Researcher: This site mixes exposed leucines with charged side chains and open backbone groups. How does a binder cover the greasy parts while giving the polar ones partners?

Modeller: That is the problem posed by this DUF1203 domain-containing protein from Eurotiomycetidae, and the candidate is a 70-residue minibinder. Every structure is computed, and every gain, loss or tie is an estimate rather than a measurement.

Researcher: The target sequence is: MSLLLTLNRSPLKFIPLPAALDVSKPGTIVETAKDQSSYPCRRCLKDSSPGDEIYLISYNPFLGESPYTGPDPIFVHQRDCMFKLEDEKDVVPDQQRRRKLSVRAYNAEHMMINNGVVDGVDLEAKAGEMFADLDVKYIHVHYAGAGCFAVKIERK

The starting binder, our first incumbent, is: MREVDVKAYLRKTSEGESYISFIFTLDGKLYLLPVKVKGNKESYEKVLKEFVEELERKFNVKVFLKVKKF

Backbone model:
């Protein structure tokens, strides 16, 4: 009945990484960012500045198992950083807007039921089209080049 | 008057529930609205018509509707 109430809400929710990331586990690499484009942080979803201290960690973004699930390498700032959602936040973060993205849609059994590669400026539209299928429960966004996990999106 | 292109996807969930997903952009914002239906021709046509009429009336827009399956 209240169709109009839902018209004022963004349909997409960008999901931040958990607050507690294990950066002390074996295999973690510590780096200093050498440029702005090679070290995109997955916690705050911003590119790094030269000189930023960075962890490279193995992180599993999945909460269940299927032939599609597994960990991915991610960069995160050593400093406390966070992803902030603004009032106009159906807007793709600039980090992702400037890149080609692999967009992967998963169902409740963690099976990939849709996918595509888009320019980052088209991420919102692509994710919306995928979420038109109610069997899609979440989307993982990867940078198309190296293929690493960038962000999770859920229907809001 | 503003114009809005609306896509309407006629779909069933894996559990057999019939629905229409309406997707459109209005004033630069994306909207996605799933609506349950009975899954027969008359019920889906009724919902499509009611949605278009409500959107046009409440927001003073002209709707261009495109119906898609899957």
């Amino acid at each position: 009945m209240s169709l109009l109430l839902t018209l004022n809400r963004s349909p997409l929710k960008f999901i931040p990484l958990p607050a507690a990331l294990d950066v002390s586990k074996p295999g973690t690499i510590v780096e200093t960012a050498k440029d702005q484009s090679s070290y995109p942080c997955r916690r705050c979803l911003k590119d790094s500045s030269p000189g930023d201290e960075i962890y490279l960690i193995s992180y599993n973004p999945f909460l269940g198992e299927s032939p599609y699930t597994g960990p991915d390498p991610i960069f995160v700032h050593q400093r406390d950083c966070m992803f902030k959602l603004e009032d106009e936040k159906d807007v793709v973060p600039d980090q992702q807007r400037r890149r080609k993205l692999s967009v992967r849609a998963y169902n409740a059994e963690h099976m990939m039921i849709n996918n595509g590669v888009v320019d980052g400026v088209d991420l919102e539209a692509k994710a919306g089209e995928m979420f038109a299928d109610l069997d899609v429960k979440y989307i993982h966004v990867h940078y198309a080049g190296a293929g690493c996990f960038a962000v999770k999106i859920e229907r809001k | 008057m503003r114009e809005v292109d609306v896509k309407a996807y006629l779909r069933k969930t894996s559990e057999g529930e019939s629905y229409i997903s309406f997707i459109f952009t209005l004033d630069g914002k994306l909207y996605l609205l799933p609506v349950k239906v009975k899954g027969n021709k008359e019920s889906y046509e009724k919902v499509l018509k009611e949605f278009v009429e409500e959107l046009e009336r409440k927001f003073n827009v002209k709707v261009f509707l495109k119906v898609k399956k899957f």

How does it sit?

Modeller: Its strands cover the target's helix around A132 and the loop that follows, while strand 3 and the binder's helix meet the target's leucine-rich N-terminus.

Researcher: What does the binder mutant I23N+K58F do?

Modeller: Predicted binding is weaker. On strand 2, N23 trades packing against target G128 and E129 for a hydrogen bond to the G128 backbone, and binder K7 and Y9 lose their polar links to E129. F58 touches target L4 as the lysine did.

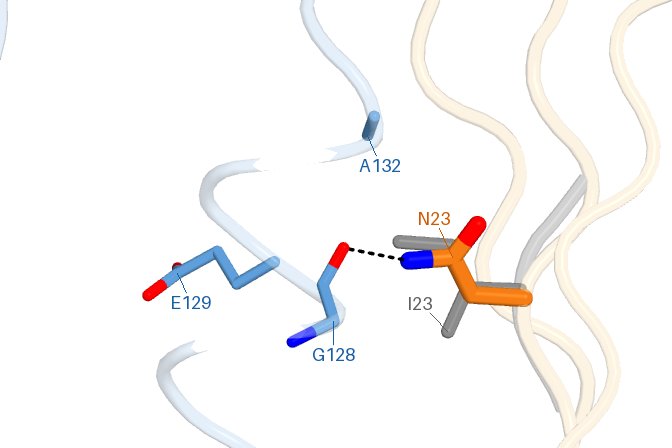
I23N near target G128, E129 and A132, with the old side chain gray, the new one orange and target residues blue. Dashes in these pictures mark polar contacts in a single prediction; a bond that most other predictions lack is treated as absent in the text.

Researcher: And Y19F+L30F+L55F+K58E?

Modeller: Predicted affinity decreases sharply, and no reliable complex emerges. F19 lacks the hydroxyl for the tyrosine's hydrogen bond to the target's L134 backbone, and F30 may be too bulky where leucine meets target P11 and E124. Neither explanation is isolated.

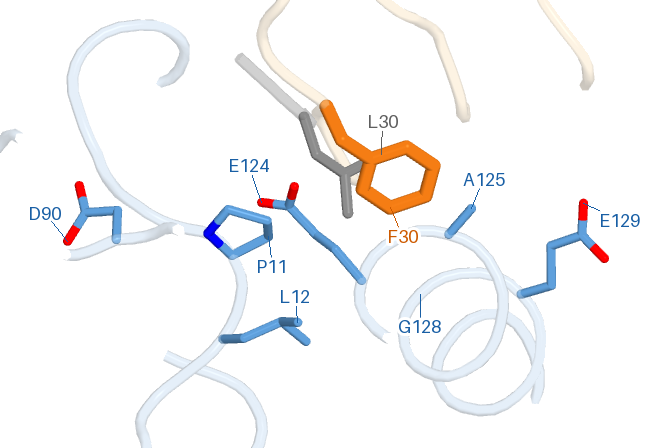
L30F beside target P11, L12 and E124.

Researcher: What about T13N+S21V+P34K+K58D?

Modeller: The predicted effect is strongly negative, leaving the binding mode uncertain. Valine cannot reproduce binder S21's hydrogen bond to the target's A132 backbone. Binder T13 and P34 both rest against target L134, probably a poor neighbour for an amide or a charge.

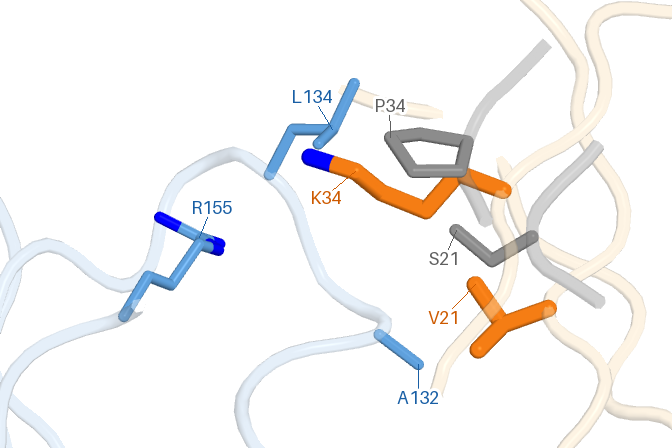
S21V and P34K near target A132, L134 and R155.

Researcher: How does S14N+Y19H+K29N+L33T fare?

Modeller: It is expected to be a weaker binder. N29 gains a hydrogen bond to target R9, but the smaller T33 no longer reaches target L3. N14 keeps only its backbone bond to target D135, and H19 bonds to the target backbone at A132 instead of L134. The new polar contacts apparently fail to compensate.

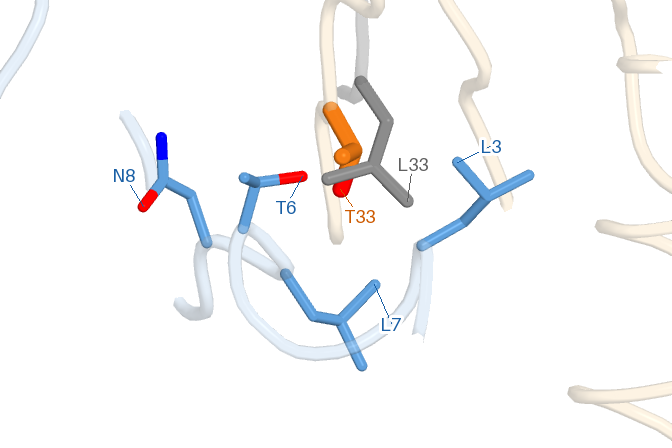
L33T with target L3, T6 and L7.

Researcher: Take Y9F+Y19D+F24I+L32Y.

Modeller: Predicted binding is much weaker, with no dependable placement. In the incumbent, L32 nestles against target P11, F131 and A132, where tyrosine may not fit. The mutant also removes the rings lying on target L134 and L7, and the hydroxyl that bonds to E129.

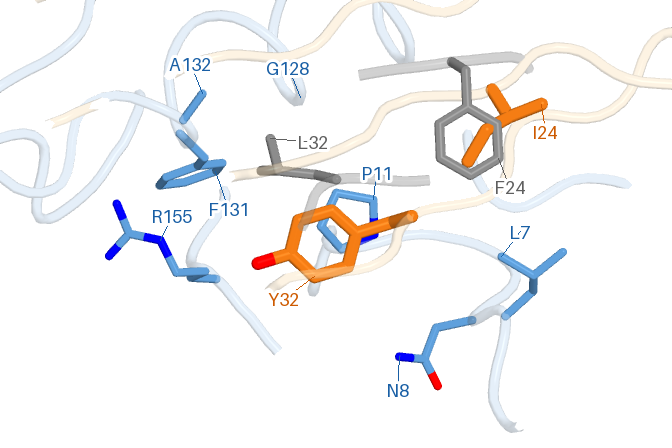
L32Y and F24I near target L7, P11, F131 and A132.

Researcher: What happens with L32R+F51M?

Modeller: There is a large decrease in predicted affinity, and the binder has no settled position. Arginine would bring a charge into the nonpolar patch at target P11 and F131, a plausible cost. Losing binder F51's ring against target L3 could also contribute.

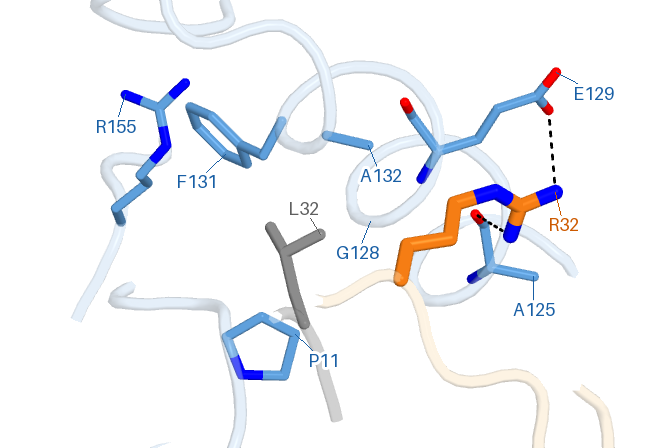
L32R among target P11, F131 and A132.

Researcher: And S14H+K58F?

Modeller: Predicted binding is essentially unchanged. In the binder's loop, H14 retains the serine's hydrogen bonds to target D135 and adds packing, while F58 still meets target L4. This tolerance of K58F points toward I23N as the earlier liability, though only by inference.

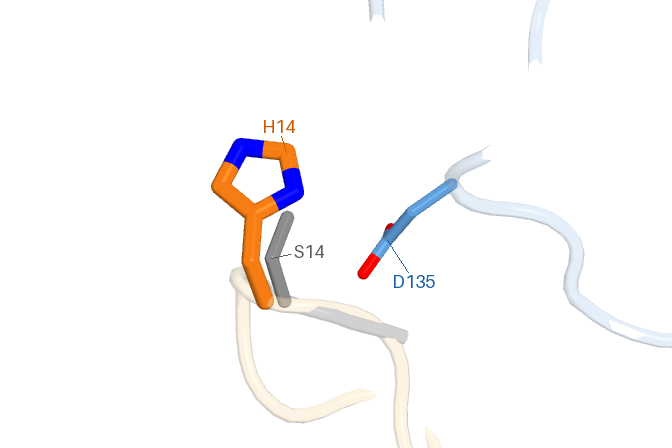
S14H beside target D135.

Researcher: What comes of R11N+T25F?

Modeller: The predicted effect is positive, so this becomes the incumbent. On strand 2, T25 had no lasting target contact, whereas F25 lies against target A125. Binder L30 also reaches target L12, and binder F70 reaches A132 and D133. N11 gives up the salt bridge to target D133, and binder Y9 leaves E129. Added nonpolar coverage may outweigh those losses, but the substitutions aren't separated.

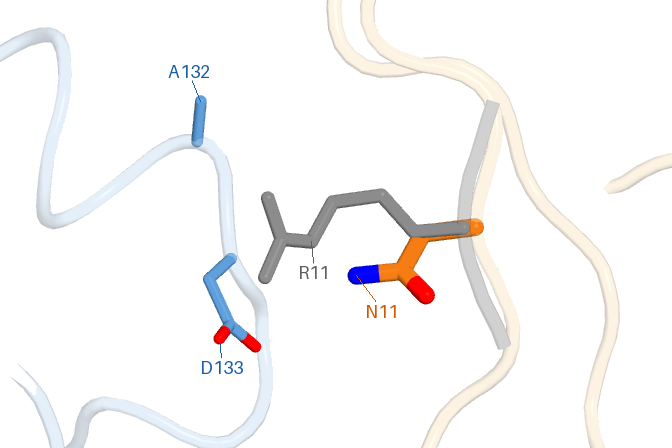
R11N near target A132 and D133.

Researcher: On that background, what about L33G+E54T?

Modeller: Expect a far weaker binder, with no trustworthy docking arrangement. Glycine removes the side chain spanning target L3, T6 and L7, and may loosen strand 3. In the incumbent, helix residue E54 hydrogen-bonds to target S2 and the L3 backbone, which threonine is probably too short to do.

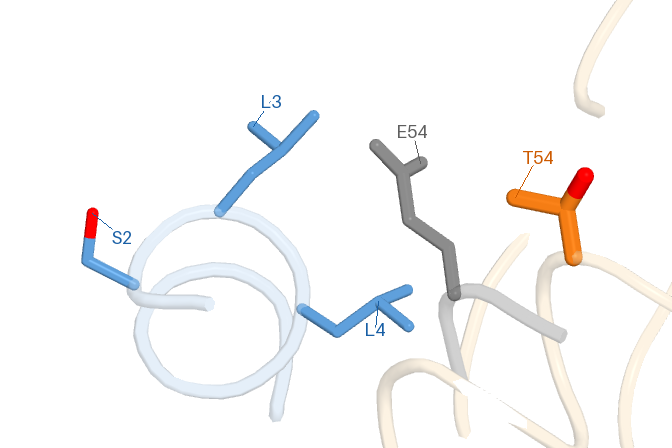
E54T beside target S2, L3 and L4.

Researcher: How about K7N+S21M+Y31E+P34L?

Modeller: Predicted affinity decreases greatly. N7 loses the salt bridge to target E129, M21 loses the hydrogen bond to the A132 backbone, and E31 touches target L7 but no longer R9. L34 still meets target L134, yet binder T13 and S14 let go of that loop. Much of the polar anchoring disappears together.

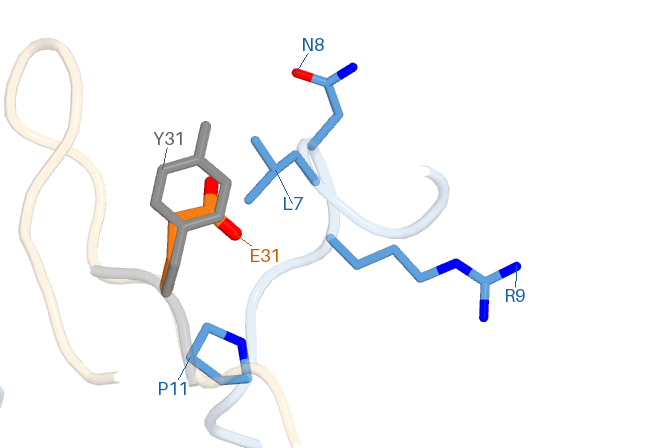
Y31E near target L7 and R9.

Researcher: What does K29V+Y31F+P34V+E50R give?

Modeller: Predicted binding is stronger, and this mutant takes over as incumbent. K29 only grazed target R9, whereas V29 sits against R9, S10, E88 and K89, perhaps helped by shedding a positive charge near basic residues. F31 and V34 preserve their predecessors' packing. R50 hydrogen-bonds to the target's M1 backbone and touches L3, where glutamate made no stable contact.

Binder L30 and L32 also form backbone hydrogen bonds with target S10 and N8, like paired strands. Valine favours strand geometry, which may help, but the credit belongs to the whole set.

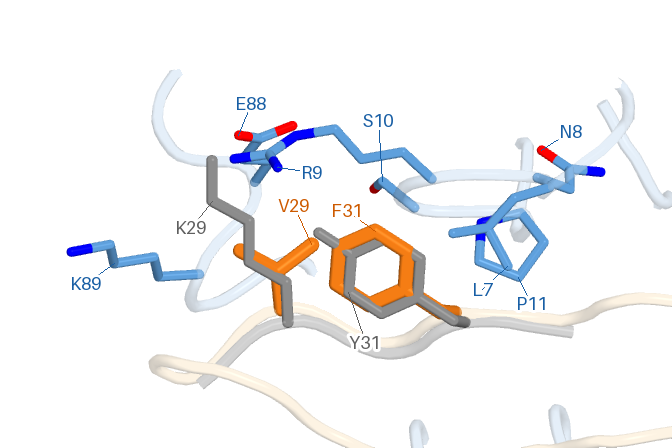
K29V and Y31F with target L7, R9, S10, E88 and K89.

Researcher: From there, L32V+F51S?

Modeller: The predicted effect is heavily negative. V32 keeps its backbone bond to target N8 and its contact with P11, but falls short of F131. S51 gives up the phenylalanine's packing on target L4, and binder R50 disengages from M1 and L3. Both smaller side chains probably leave hydrophobic surface poorly covered.

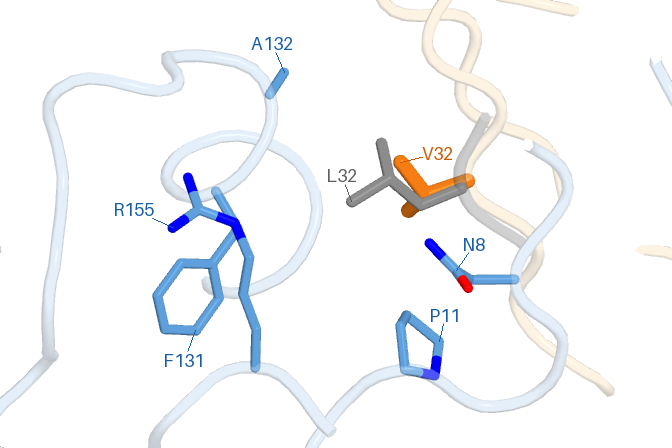
L32V near target N8, P11 and F131.

Researcher: And Y9L+F31M+R50Y+F51G?

Modeller: Predicted affinity decreases. L9 and M31 keep the same target partners, but G51 leaves target L4, and Y50 exchanges the M1 backbone bond for packing on target L5. Binder F24 also loses target L7. Glycine may unsettle the binder's helix as well.

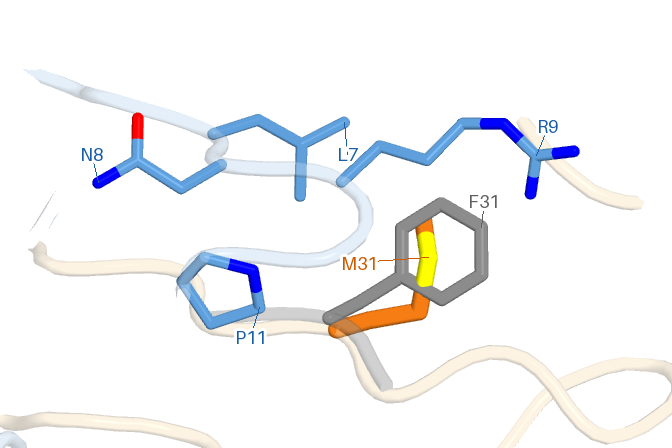
F31M beside target L7 and R9.

Researcher: What about F24S+F25I+D27E+K58L?

Modeller: It is expected to be a much weaker binder. Without the strand 2 rings, S24 misses target L7 and I25 misses target E124 and A125, suggesting that their size matters. E27 finds no partner, L58 shifts from target L4 to L3, and binder V29 loses most of its packing.

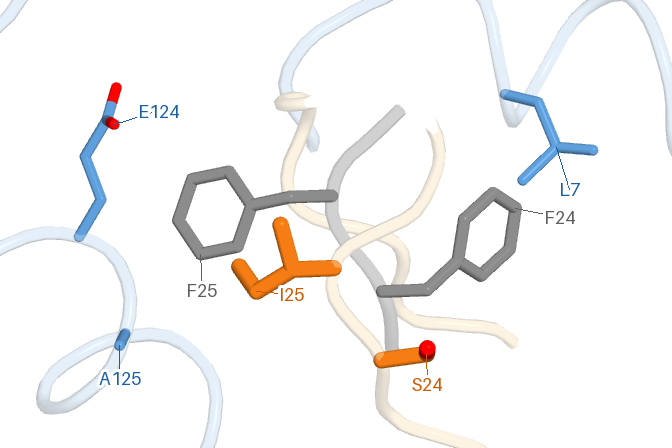
F25I and F24S near target L7, E124 and A125.

Researcher: How does Y9D+F59L compare?

Modeller: Binding is predicted to be far weaker. D9 scarcely reaches target A132, which the tyrosine covered, and puts a negative charge near target E129, where repulsion is plausible. L59 still touches target L7, though a smaller side chain could alter the fit.

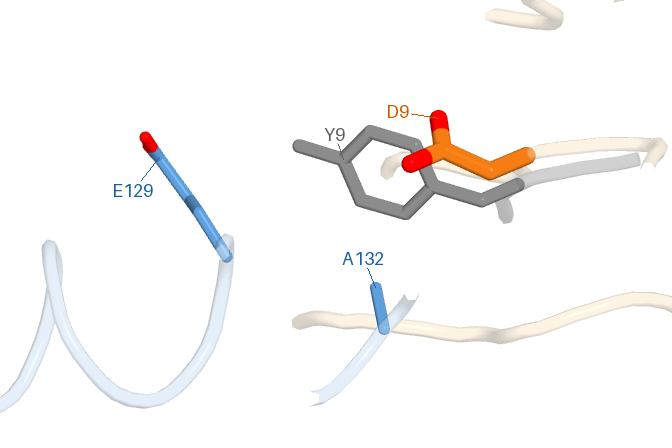
Y9D near target E129 and A132.

Researcher: And R50Y+F59I?

Modeller: Predicted affinity decreases steeply. Here Y50 makes no sustained contact, forfeiting the arginine's hold on target M1 and L3, while I59 stays on target L7. Binder V29 also loses target R9, S10 and E88, a change the local contacts don't explain.

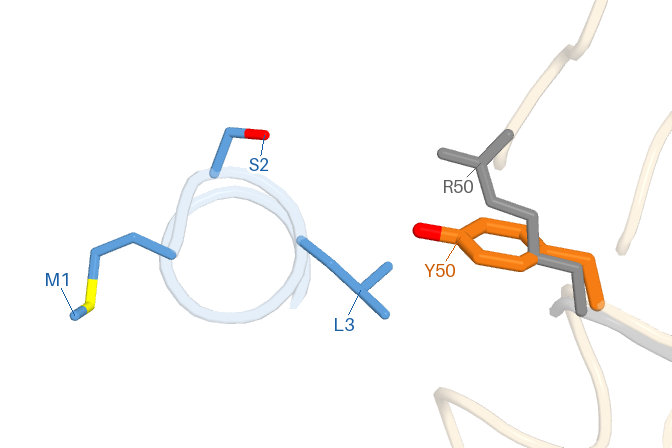
R50Y beside target M1, S2 and L3.

Researcher: Which design comes out best overall?

Modeller: The one carrying R11N+T25F+K29V+Y31F+P34V+E50R. It has a confidently modelled interface and is expected to be a much stronger binder than the starting design.

Its sequence is: MREVDVKAYLNKTSEGESYISFIFFLDGVLFLLVVKVKGNKESYEKVLKRFVEELERKFNVKVFLKVKKF

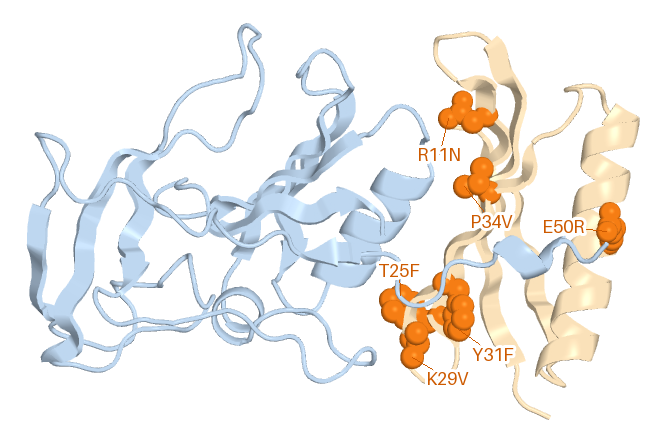
The final complex, with the target pale blue, the binder pale orange and side chains differing from the start as orange spheres.

Researcher: So what does this target want from a binder?

Modeller: The predictions favor a hydrophobic strand 3 that pairs with the target backbone at N8 and S10. That means valine at binder positions 29 and 34, phenylalanine at 31, and leucines at 30, 32 and 33, with L32 reaching target F131. They also favor aromatic binder residues: F24, F51 and F59 on the target's N-terminal leucines, F25 on A125, and Y9 on A132.

Around that packing, the preferred polar links join binder K7 to target E129, Y19 and S21 to the target backbone at L134 and A132, serine or histidine at 14 to target D135, and R50 and E54 to the target's N-terminus.

The predictions argue against shrinking the large hydrophobic side chains, placing charge or extra bulk at binder position 32, putting an acid at 9, or removing the hydroxyls that bond to the target backbone. Since every mutant combines substitutions, these single-position preferences remain inferences.